# Tuning a nanobody against the copper homeostasis protein CutC homolog

The target is a bacterial copper homeostasis protein CutC homolog: MTITIREAAVDSVEAAKQARRKGANRIELSSHLELGGLTPDTRTIIDTLMAVEDVPVVIMVRPRGGDFAYDDAELQQMQDSLQQIADLGGQYVTFGVVRNHQLDFDAMMLLINHAHELHLEVIMHMAFDHIAQESQQNVMQWLSDHHVKRILTHGGMLETPITDLLSELQTLVNTSPPDLTILPGGGVTVANAQRIANTLGVTEVHGSKIV

The starting binder is a nanobody, a single antibody variable domain: QVQLQESGGGLVQAGGSLRLSCAASERDPGTIITGWFRQGPGKEREFAAAIASRGGRTYYADSVKGRFTISRDNDKNTVYLQMNSLKPDDTAVYYCAAKVRRPGGGGLLSRIDYYWGQGTQVTVSS

Modelled complex:
């Protein structure tokens, strides 16, 4: 399989510029990657969109580290971030709300509807991996029905090397709805990306060391 | 195609004020946000202030918050930057810029086009 998209996870304007120079085809922009990525501040959003105008920039909407079970105040913070990202010319956002190993359908509906009113495309991130395995197929169909474009997944918890999760990832790829892209990440690097892409039959990969 | 023309730059003493104007050649309904970036001597271009087309929400860099006020006159297709309490560090070429949403091409749902003015010099003497 030819890799057509190498999505670089970055948490600064300088890292975004460097990833683009090294051949990244898409940027995922966060702050605080040591916490798994949080919403970047206004200046970082503006400067990154200006510096890498020629590729998509996916902007993290995540108000805190830890779990993905957000309360009403945190959901309001996420909605405020969606508005800010849209105002600043962002086009792509990533978020996920998961409670008790299930997708929080009400919160996801609220955020997806707001993002679409703002002309933002929505990606689900690795919060997906916290959903009970027996529910993941139903969640993939629900996300596709609500026009989410892509799921970033490790195929399991990050503590397990991605090379031990290829059969799980293969199942997600084989059973995903046609309009939903499965994006492998977490331990995908320039050194192993081609083998993982060949094994899974995918053309898109994600990592902090993907370029 | 939208053209942006800045005016109002000049030389001013520290503590003084200037008002920049950015006139757009036509109203573009795809405009998302209009604002100013600045580039000081030996520095990279940086964001200063912006105003969203819908809702009029404003955004400021921390270095100018409280001193600069951005506003818009839709009838004149003009965005203004009122700069008060100017400091020598505010010395820069100020560029007006607009982000405009266009129908997508090549498989994108939409794209963002950037339009830039030619810049206006602001010099703040000590």
């Amino acid at each position: 399989m030819t890799i057509t998209i190498r999505e670089a996870a970055v948490d600064s304007v300088e890292a975004a510029k460097q990833a683009r120079r090294k051949g990244a085809n898409r940027i995922e922009l966060s702050s605080h990657l040591e916490l798994g990525g949080l919403t970047p501040d206004t200046r970082t959003i503006i400067d990154t969109l200006m510096a890498v105008e020629d590729v998509p920039v996916v902007i993290m909407v995540r108000p805190r580290g830890g779990d993905f079970a957000y309360d009403d105040a945190e959901l309001q913070q996420m909605q405020d971030s969606l508005q800010q990202i849209a105002d600043l010319g962002g086009q792509y956002v990533t978020f996920g709300v998961v409670r008790n190993h299930q997708l929080d359908f009400d919160a996801m509906m609220l955020l997806i509807n707001h993002a679409h009113e703002l002309h933002l495309e929505v990606i689900m991130h690795m919060a997906f991996d916290h959903i009970a395995q027996e529910s993941q197929q139903n969640v993939m169909q629900w996300l596709s029905d609500h026009h989410v474009k892509r799921i970033l997944t490790h195929g399991g918890m990050l503590e397990t090397p991605i090379t031990d999760l290829l059969s799980e990832l293969q199942t997600l790829v084989n059973t995903s709805p046609p309009d939903l892209t499965i994006l492998p990440g977490g331990g995908v690097t320039v050194a192993n990306a081609q083998r993982i892409a060949n094994t899974l039959g995918v053309t898109e990969v994600h990592g902090s060391k993907i370029v | 195609q939208v053209q942006l023309q800045e005016s109002g730059g000049g030389l001013v003493q520290a503590g003084g004020s200037l008002r920049l104007s950015c006139a757009a050649s036509e109203r573009d309904p795809g405009t998302i946000i209009t604002g100013w970036f600045r580039q000081g001597p030996g520095k990279e271009r940086e964001f200063a202030a912006a105003i969203a087309s819908r809702g009029g929400r404003t955004y400021y860099a921390d270095s100018v918050k409280g001193r600069f006020t951005i506003s818009r006159d839709n009838d004149k297709n003009t965005v203004y930057l009122q700069m008060n309490s100017l400091k020598p560090d505010d010395t820069a070429v100020y560029y007006c810029a607009a982000k405009v949403r266009r129908p997508g091409g090549g498989g994108l749902l939409s794209r963002i086009d950037y339009y830039w003015g030619q810049g206006t010099q602001v010099t703040v003497s000590s």

All structures and binding effects described here are computed predictions, not experimental findings. Residues are numbered sequentially along each chain, not by an antibody scheme.

The site centres on two helical stretches of the target. Its Ile46, Met50 and Leu88 offer a hydrophobic surface, while Arg43, Asp87 and the loop residue Gln91 offer polar partners. The nanobody meets them with its three binding loops, CDR1 to CDR3, and with its framework, including Phe37, Phe47 and Trp116. Each design below is made from, and compared with, the best one so far, called the template.

## Design 1: R101N

The R101N design is predicted to bind worse than the template. In CDR3, Arg101 only grazes target Gly90, Gln91 and His119, yet with asparagine the binder cannot be placed reliably. Such light contacts do not explain the loss. Arg101 stays.

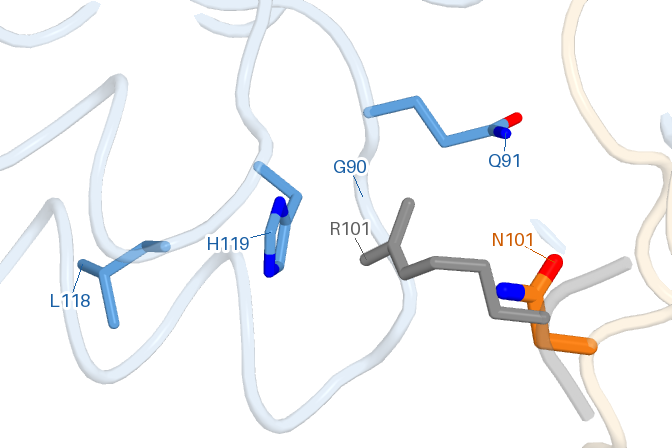
R101N is shown with the old side chain in gray, the new one in orange, and target Gly90, Gln91, Leu118 and His119 in blue. In every panel, a dashed line is a polar contact in that particular model; the description keeps to bonds found in a majority of the models.

## Design 2: Y59F

After Y59F, the nanobody is expected to bind more loosely. Tyr59 in CDR2 rests against target Thr42, Gln84, Asp87 and Leu88, and hydrogen bonds to Asp87. Phenylalanine lacks only the hydroxyl, but it leaves the binder's position uncertain. This suggests that the bond to the carboxylate matters, and the template keeps its tyrosine.

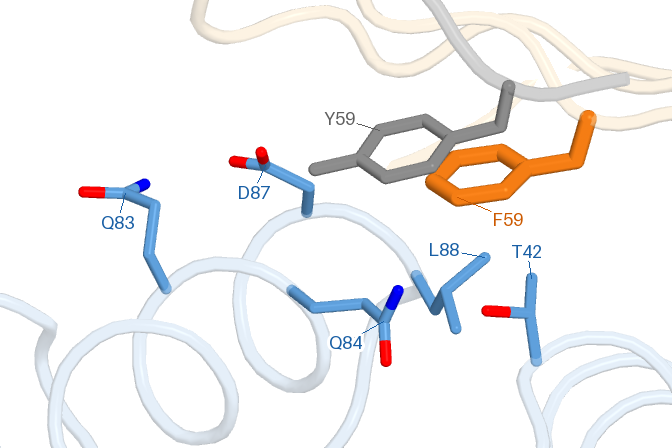
Y59F is shown with target Thr42, Gln83, Gln84, Asp87 and Leu88.

## Design 3: L109P

According to the prediction, the L109P design binds about as well as the template. Leu109 in CDR3 lies against target Glu121, whereas proline makes no lasting contact. A leucine touching a charged side chain may have little to lose. The replacement is not adopted.

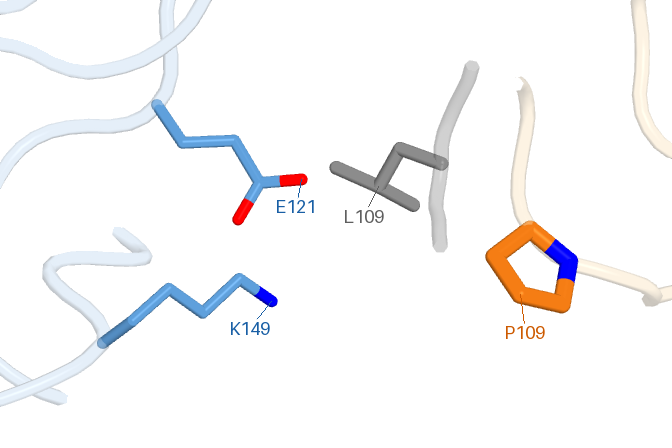
L109P is shown with target Glu121 and Lys149.

## Design 4: I32S and I112L

With I32S and I112L together, predicted binding is roughly equivalent to the template's. In CDR1, Ile32 leans on target Asp87, while the smaller serine only brushes Asp87 and Gly89. In CDR3, Leu112 keeps the isoleucine's contact with target Gln91 and adds Gly89.

Elsewhere, the backbone of binder Phe47 gains a hydrogen bond to target Asp47, binder Lys99 reaches target Met50, and binder Arg101 bonds to the backbone of target Gly90. Extra contacts need not add up to an advantage, and neither replacement is kept.

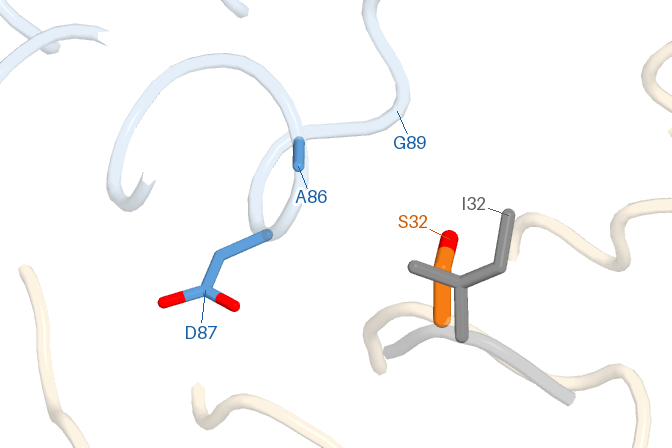
I32S is shown with target Ala86, Asp87 and Gly89.

## Design 5: R111L

After R111L, the modelled binding is weaker. Arg111 in CDR3 makes only glancing contact with target Gln91, but the leucine design has no well-defined position on the target. The contacts give no clear reason; perhaps the arginine helps shape the loop. The template is unchanged.

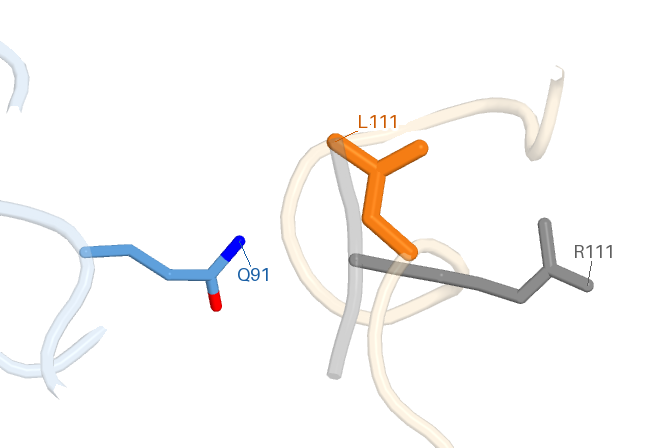
R111L is shown with target Gln91.

## Design 6: K99Y

The prediction has the K99Y design binding far better than the template. Lys99, at the start of CDR3, hydrogen bonds to the backbone of target Leu88. Tyrosine gives up that bond and settles against target Ile46.

Burying a charged amine is costly because it must shed its surrounding water. An uncharged ring probably suits this hydrophobic part of the target better, even at the price of a hydrogen bond. The K99Y design becomes the template.

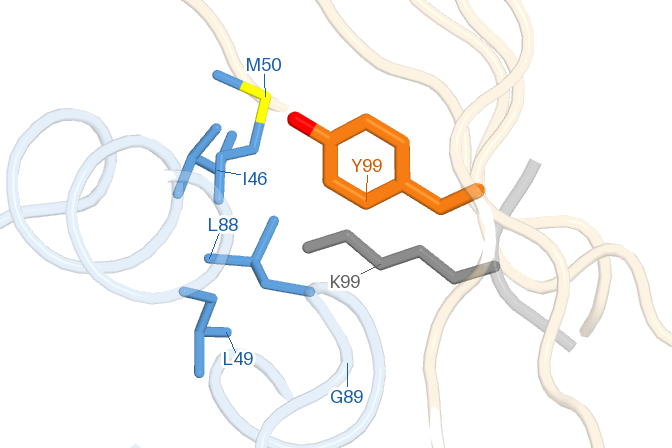
K99Y is shown with target Ile46, Leu49, Met50, Leu88 and Gly89.

## Design 7: R57I and I112L

Set against the new template, the design with R57I and I112L is predicted to bind far worse. Arg57 in CDR2 lies along target Gln83 and forms a salt bridge with Asp87, while binder Ile112 skims target Glu53 and Gly89. With both replaced, no dependable arrangement of the complex emerges. Losing the salt bridge is a plausible cause, but this design cannot separate the two replacements. Both are dropped.

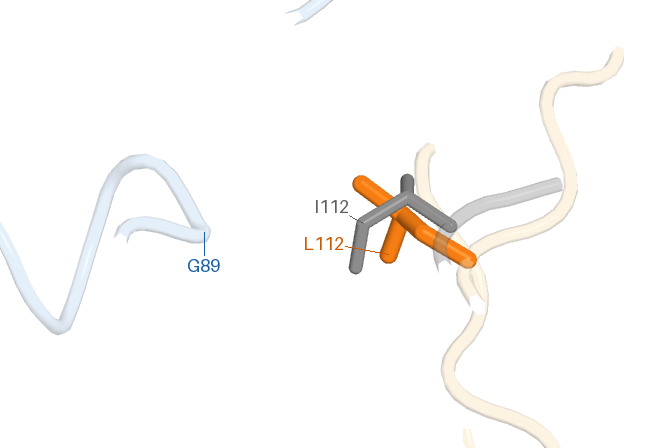
I112L is shown with target Gly89, with the variant laid onto the template's pose.

## Design 8: I32R

After I32R, the nanobody is expected to hold the target less tightly. In this template, Ile32 only brushes target Asp87 and Gly89, and arginine likewise just reaches Ala86 and Asp87. No salt bridge appears, despite the nearby acid. The arginine may therefore add bulk and charge with nothing in return. Ile32 stays.

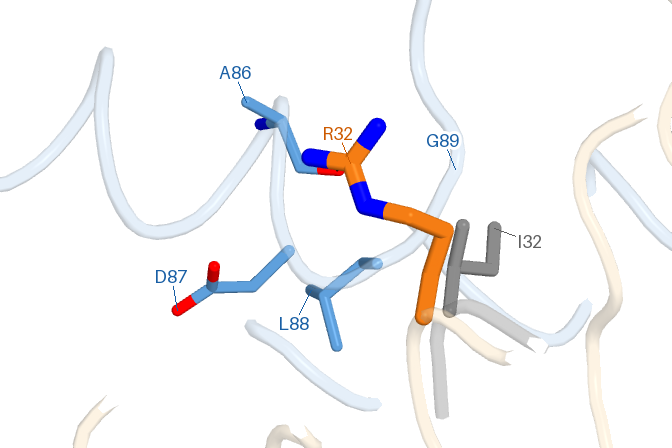
I32R is shown with target Ala86, Asp87, Leu88 and Gly89.

## Design 9: G104A and S110F

According to the prediction, G104A with S110F leaves binding about the same. Both lie in CDR3, where position 104 has no persistent target contact as glycine or alanine. Ser110 hydrogen bonds to target Gln91 through its side chain and its backbone. Phenylalanine keeps the backbone bond and trades the other for packing against target Gly89 and Gln91.

Nearby, binder Leu109 lets go of target Tyr92 and moves its backbone bond to Gln91, while the backbone of binder Gly107 picks up Tyr92. These exchanges may roughly cancel, and the template stands.

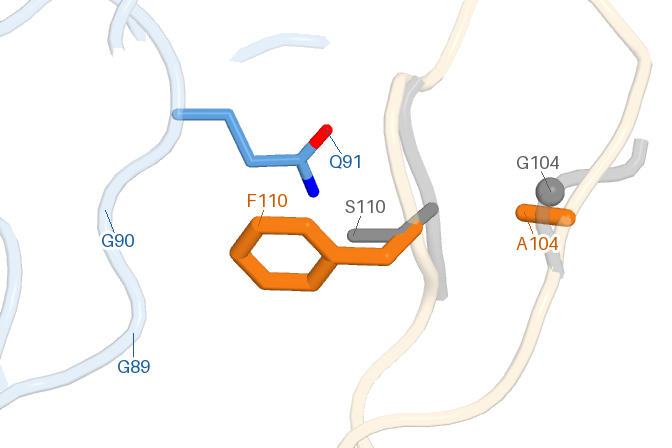
S110F and G104A are shown with target Gly89, Gly90 and Gln91.

## Design 10: L109P on the Tyr99 template

This time, L109P is computed to bind worse than the template. Here Leu109 touches target Gln91, Tyr92 and Glu121, and its backbone hydrogen bonds to Tyr92. Proline retains only a faint contact with Tyr92, and neighbouring binder Leu108 loses target Pro56.

Proline restricts the backbone and has no amide hydrogen to donate. That probably costs more than in design 3 because this stretch of the loop is now more closely engaged. The replacement is not taken up.

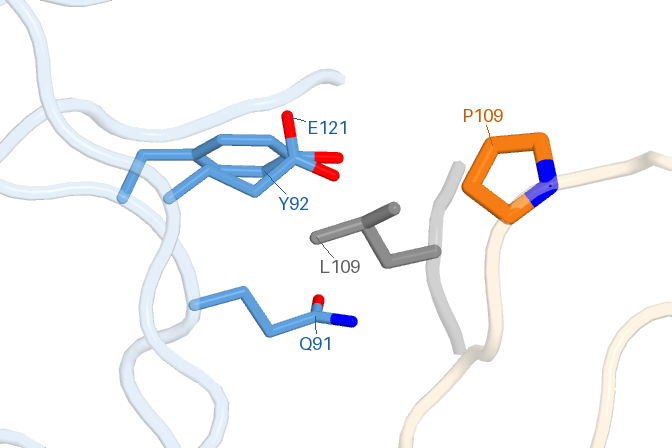
L109P is shown with target Gln91, Tyr92 and Glu121.

## Design 11: Y99D and Y114V

After Y99D and Y114V, predicted binding is far weaker. Tyr99 sits against target Ile46, while Tyr114, also in CDR3, covers target Met50 and Glu53 and hydrogen bonds to the backbone of Leu49. The altered binder finds no convincing placement. Aspartate brings a charge to a hydrophobic surface and valine lacks tyrosine's reach, so either or both could be responsible. Neither is kept.

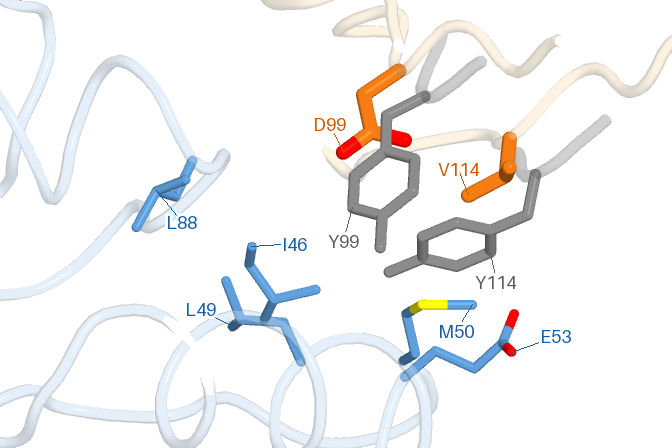
Y114V and Y99D are shown with target Ile46, Leu49, Met50, Glu53 and Leu88.

## Design 12: R57Q

The prediction puts the R57Q design far below the template in binding. Arginine's contact with target Gln83 and its salt bridge to Asp87 disappear, and the neutral glutamine finds no regular partner.

The binder shifts, and its Arg54 takes over both target residues. Meanwhile binder Phe37, Phe47 and Ala52 lose target Ile46, Thr42 and Asp87, respectively. A salt bridge from position 57 thus seems to hold the rest of the interface in register, which a substitute from elsewhere does not. Arg57 stays.

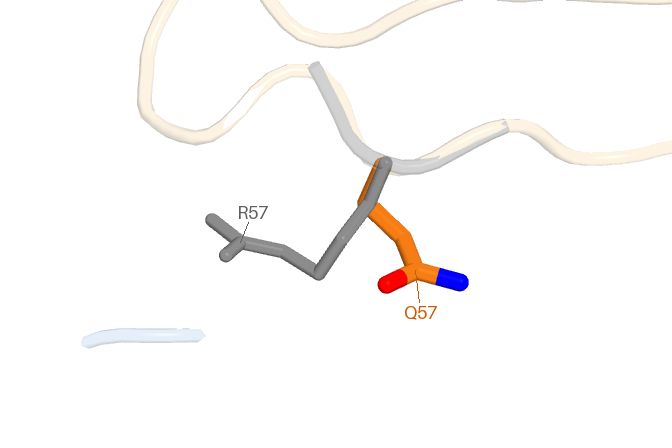
R57Q is shown with the old binder laid onto the new pose and no target residue near enough to draw.

## Design 13: Y114L

Compared with the template, the Y114L design has far worse predicted binding. Leucine still touches target Met50, but it loses the tyrosine's contact with Glu53 and its bond to the Leu49 backbone. Hydrophobicity alone is apparently not enough here, although the roles of ring and hydroxyl remain unseparated. Tyr114 is retained.

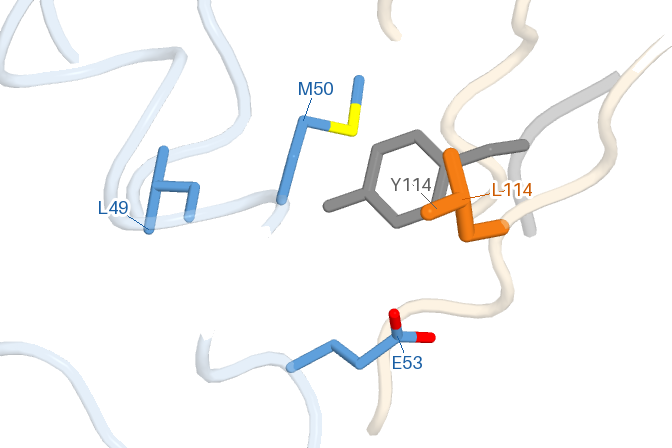
Y114L is shown with target Leu49, Met50 and Glu53.

## Design 14: Y99I and L109P

After Y99I and L109P, the nanobody is expected to bind far more tightly. Where Tyr99 meets target Ile46, isoleucine meets both Ile46 and Met50. Pro109 gives up the leucine's hold on target Gln91, Tyr92 and Glu121. Elsewhere, binder Ile33 moves from target Leu88 to Asp87, binder Ile112 gains target Gln91, and binder Tyr59 and Leu108 lose target Leu88 and Pro56, respectively.

Because L109P alone is unfavourable on this same template, the gain probably comes from Ile99, whose compact, branched side chain may fit the hydrophobic surface better. Cooperation with the proline cannot be excluded. Both replacements enter the template.

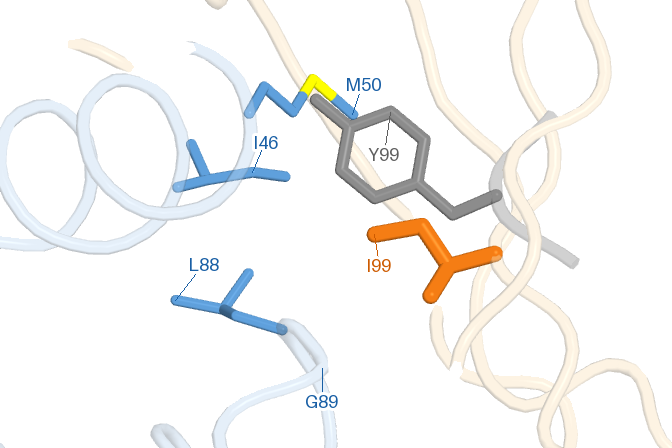
Y99I is shown with target Ile46, Met50, Leu88 and Gly89.

## Design 15: I33A

According to the prediction, the I33A design binds better than the template. Ile33 in CDR1 presses on target Asp87, which alanine scarcely reaches. Removing hydrophobic bulk may give that carboxylate more room for its polar partners, binder Arg57 and Tyr59.

This reading is tentative, since the other changes are mixed. Binder Arg101 gains packing against target His119, but binder Tyr59 loses target Thr42, and binder Ile99 leaves target Ile46 and Met50, ending up against Leu88. I33A is carried forward.

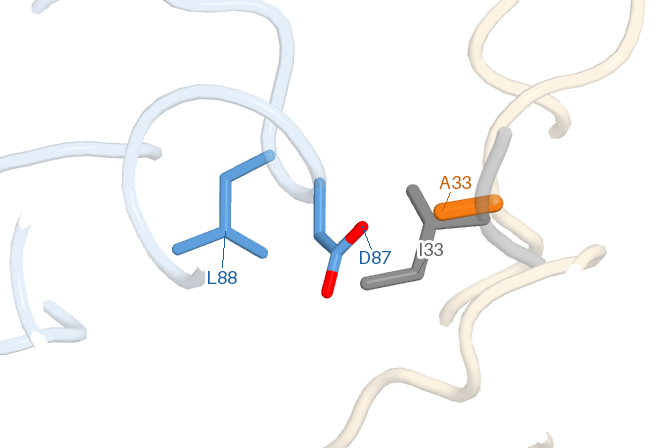
I33A is shown with target Asp87 and Leu88.

## The resulting nanobody

Design 15 is the best overall and differs from the start by I33A, K99I and L109P. It is predicted to bind far better than the starting nanobody, with a confidently modelled interface.

Its sequence is: QVQLQESGGGLVQAGGSLRLSCAASERDPGTIATGWFRQGPGKEREFAAAIASRGGRTYYADSVKGRFTISRDNDKNTVYLQMNSLKPDDTAVYYCAAIVRRPGGGGLPSRIDYYWGQGTQVTVSS

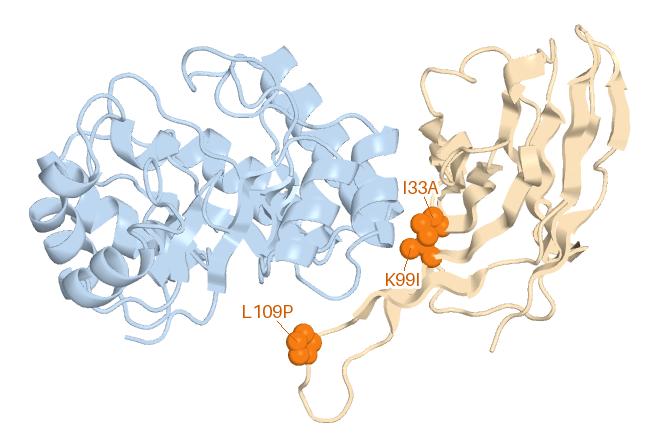
The whole final complex is shown with the target in pale blue, the binder in pale orange, and the side chains changed by I33A, K99I and L109P as orange spheres.

## What this target wants from a binder

The predictions favour a hydrophobic centre with precisely placed polar anchors. Binder Phe37, Phe47 and Trp116 cover target Ile46 and Met50, and binder Glu44 and Glu46 pair with target Lys17 and Arg43, although no design tests these framework positions. Position 99 does best with an uncharged, hydrophobic side chain, isoleucine in the best design, and position 114 favours tyrosine over a smaller aliphatic residue. Around target Asp87, the preference is for arginine at 57, tyrosine with its hydroxyl at 59, and a small residue at 33.

The predictions argue against charge at binder position 99, arginine at 32, and the replacements R101N and R111L, however light the original contacts look. Proline at 109 depends on its context and brings no gain alone. Above all, they favour keeping Arg57 and Tyr114 in place while fitting position 99 to the target's hydrophobic surface.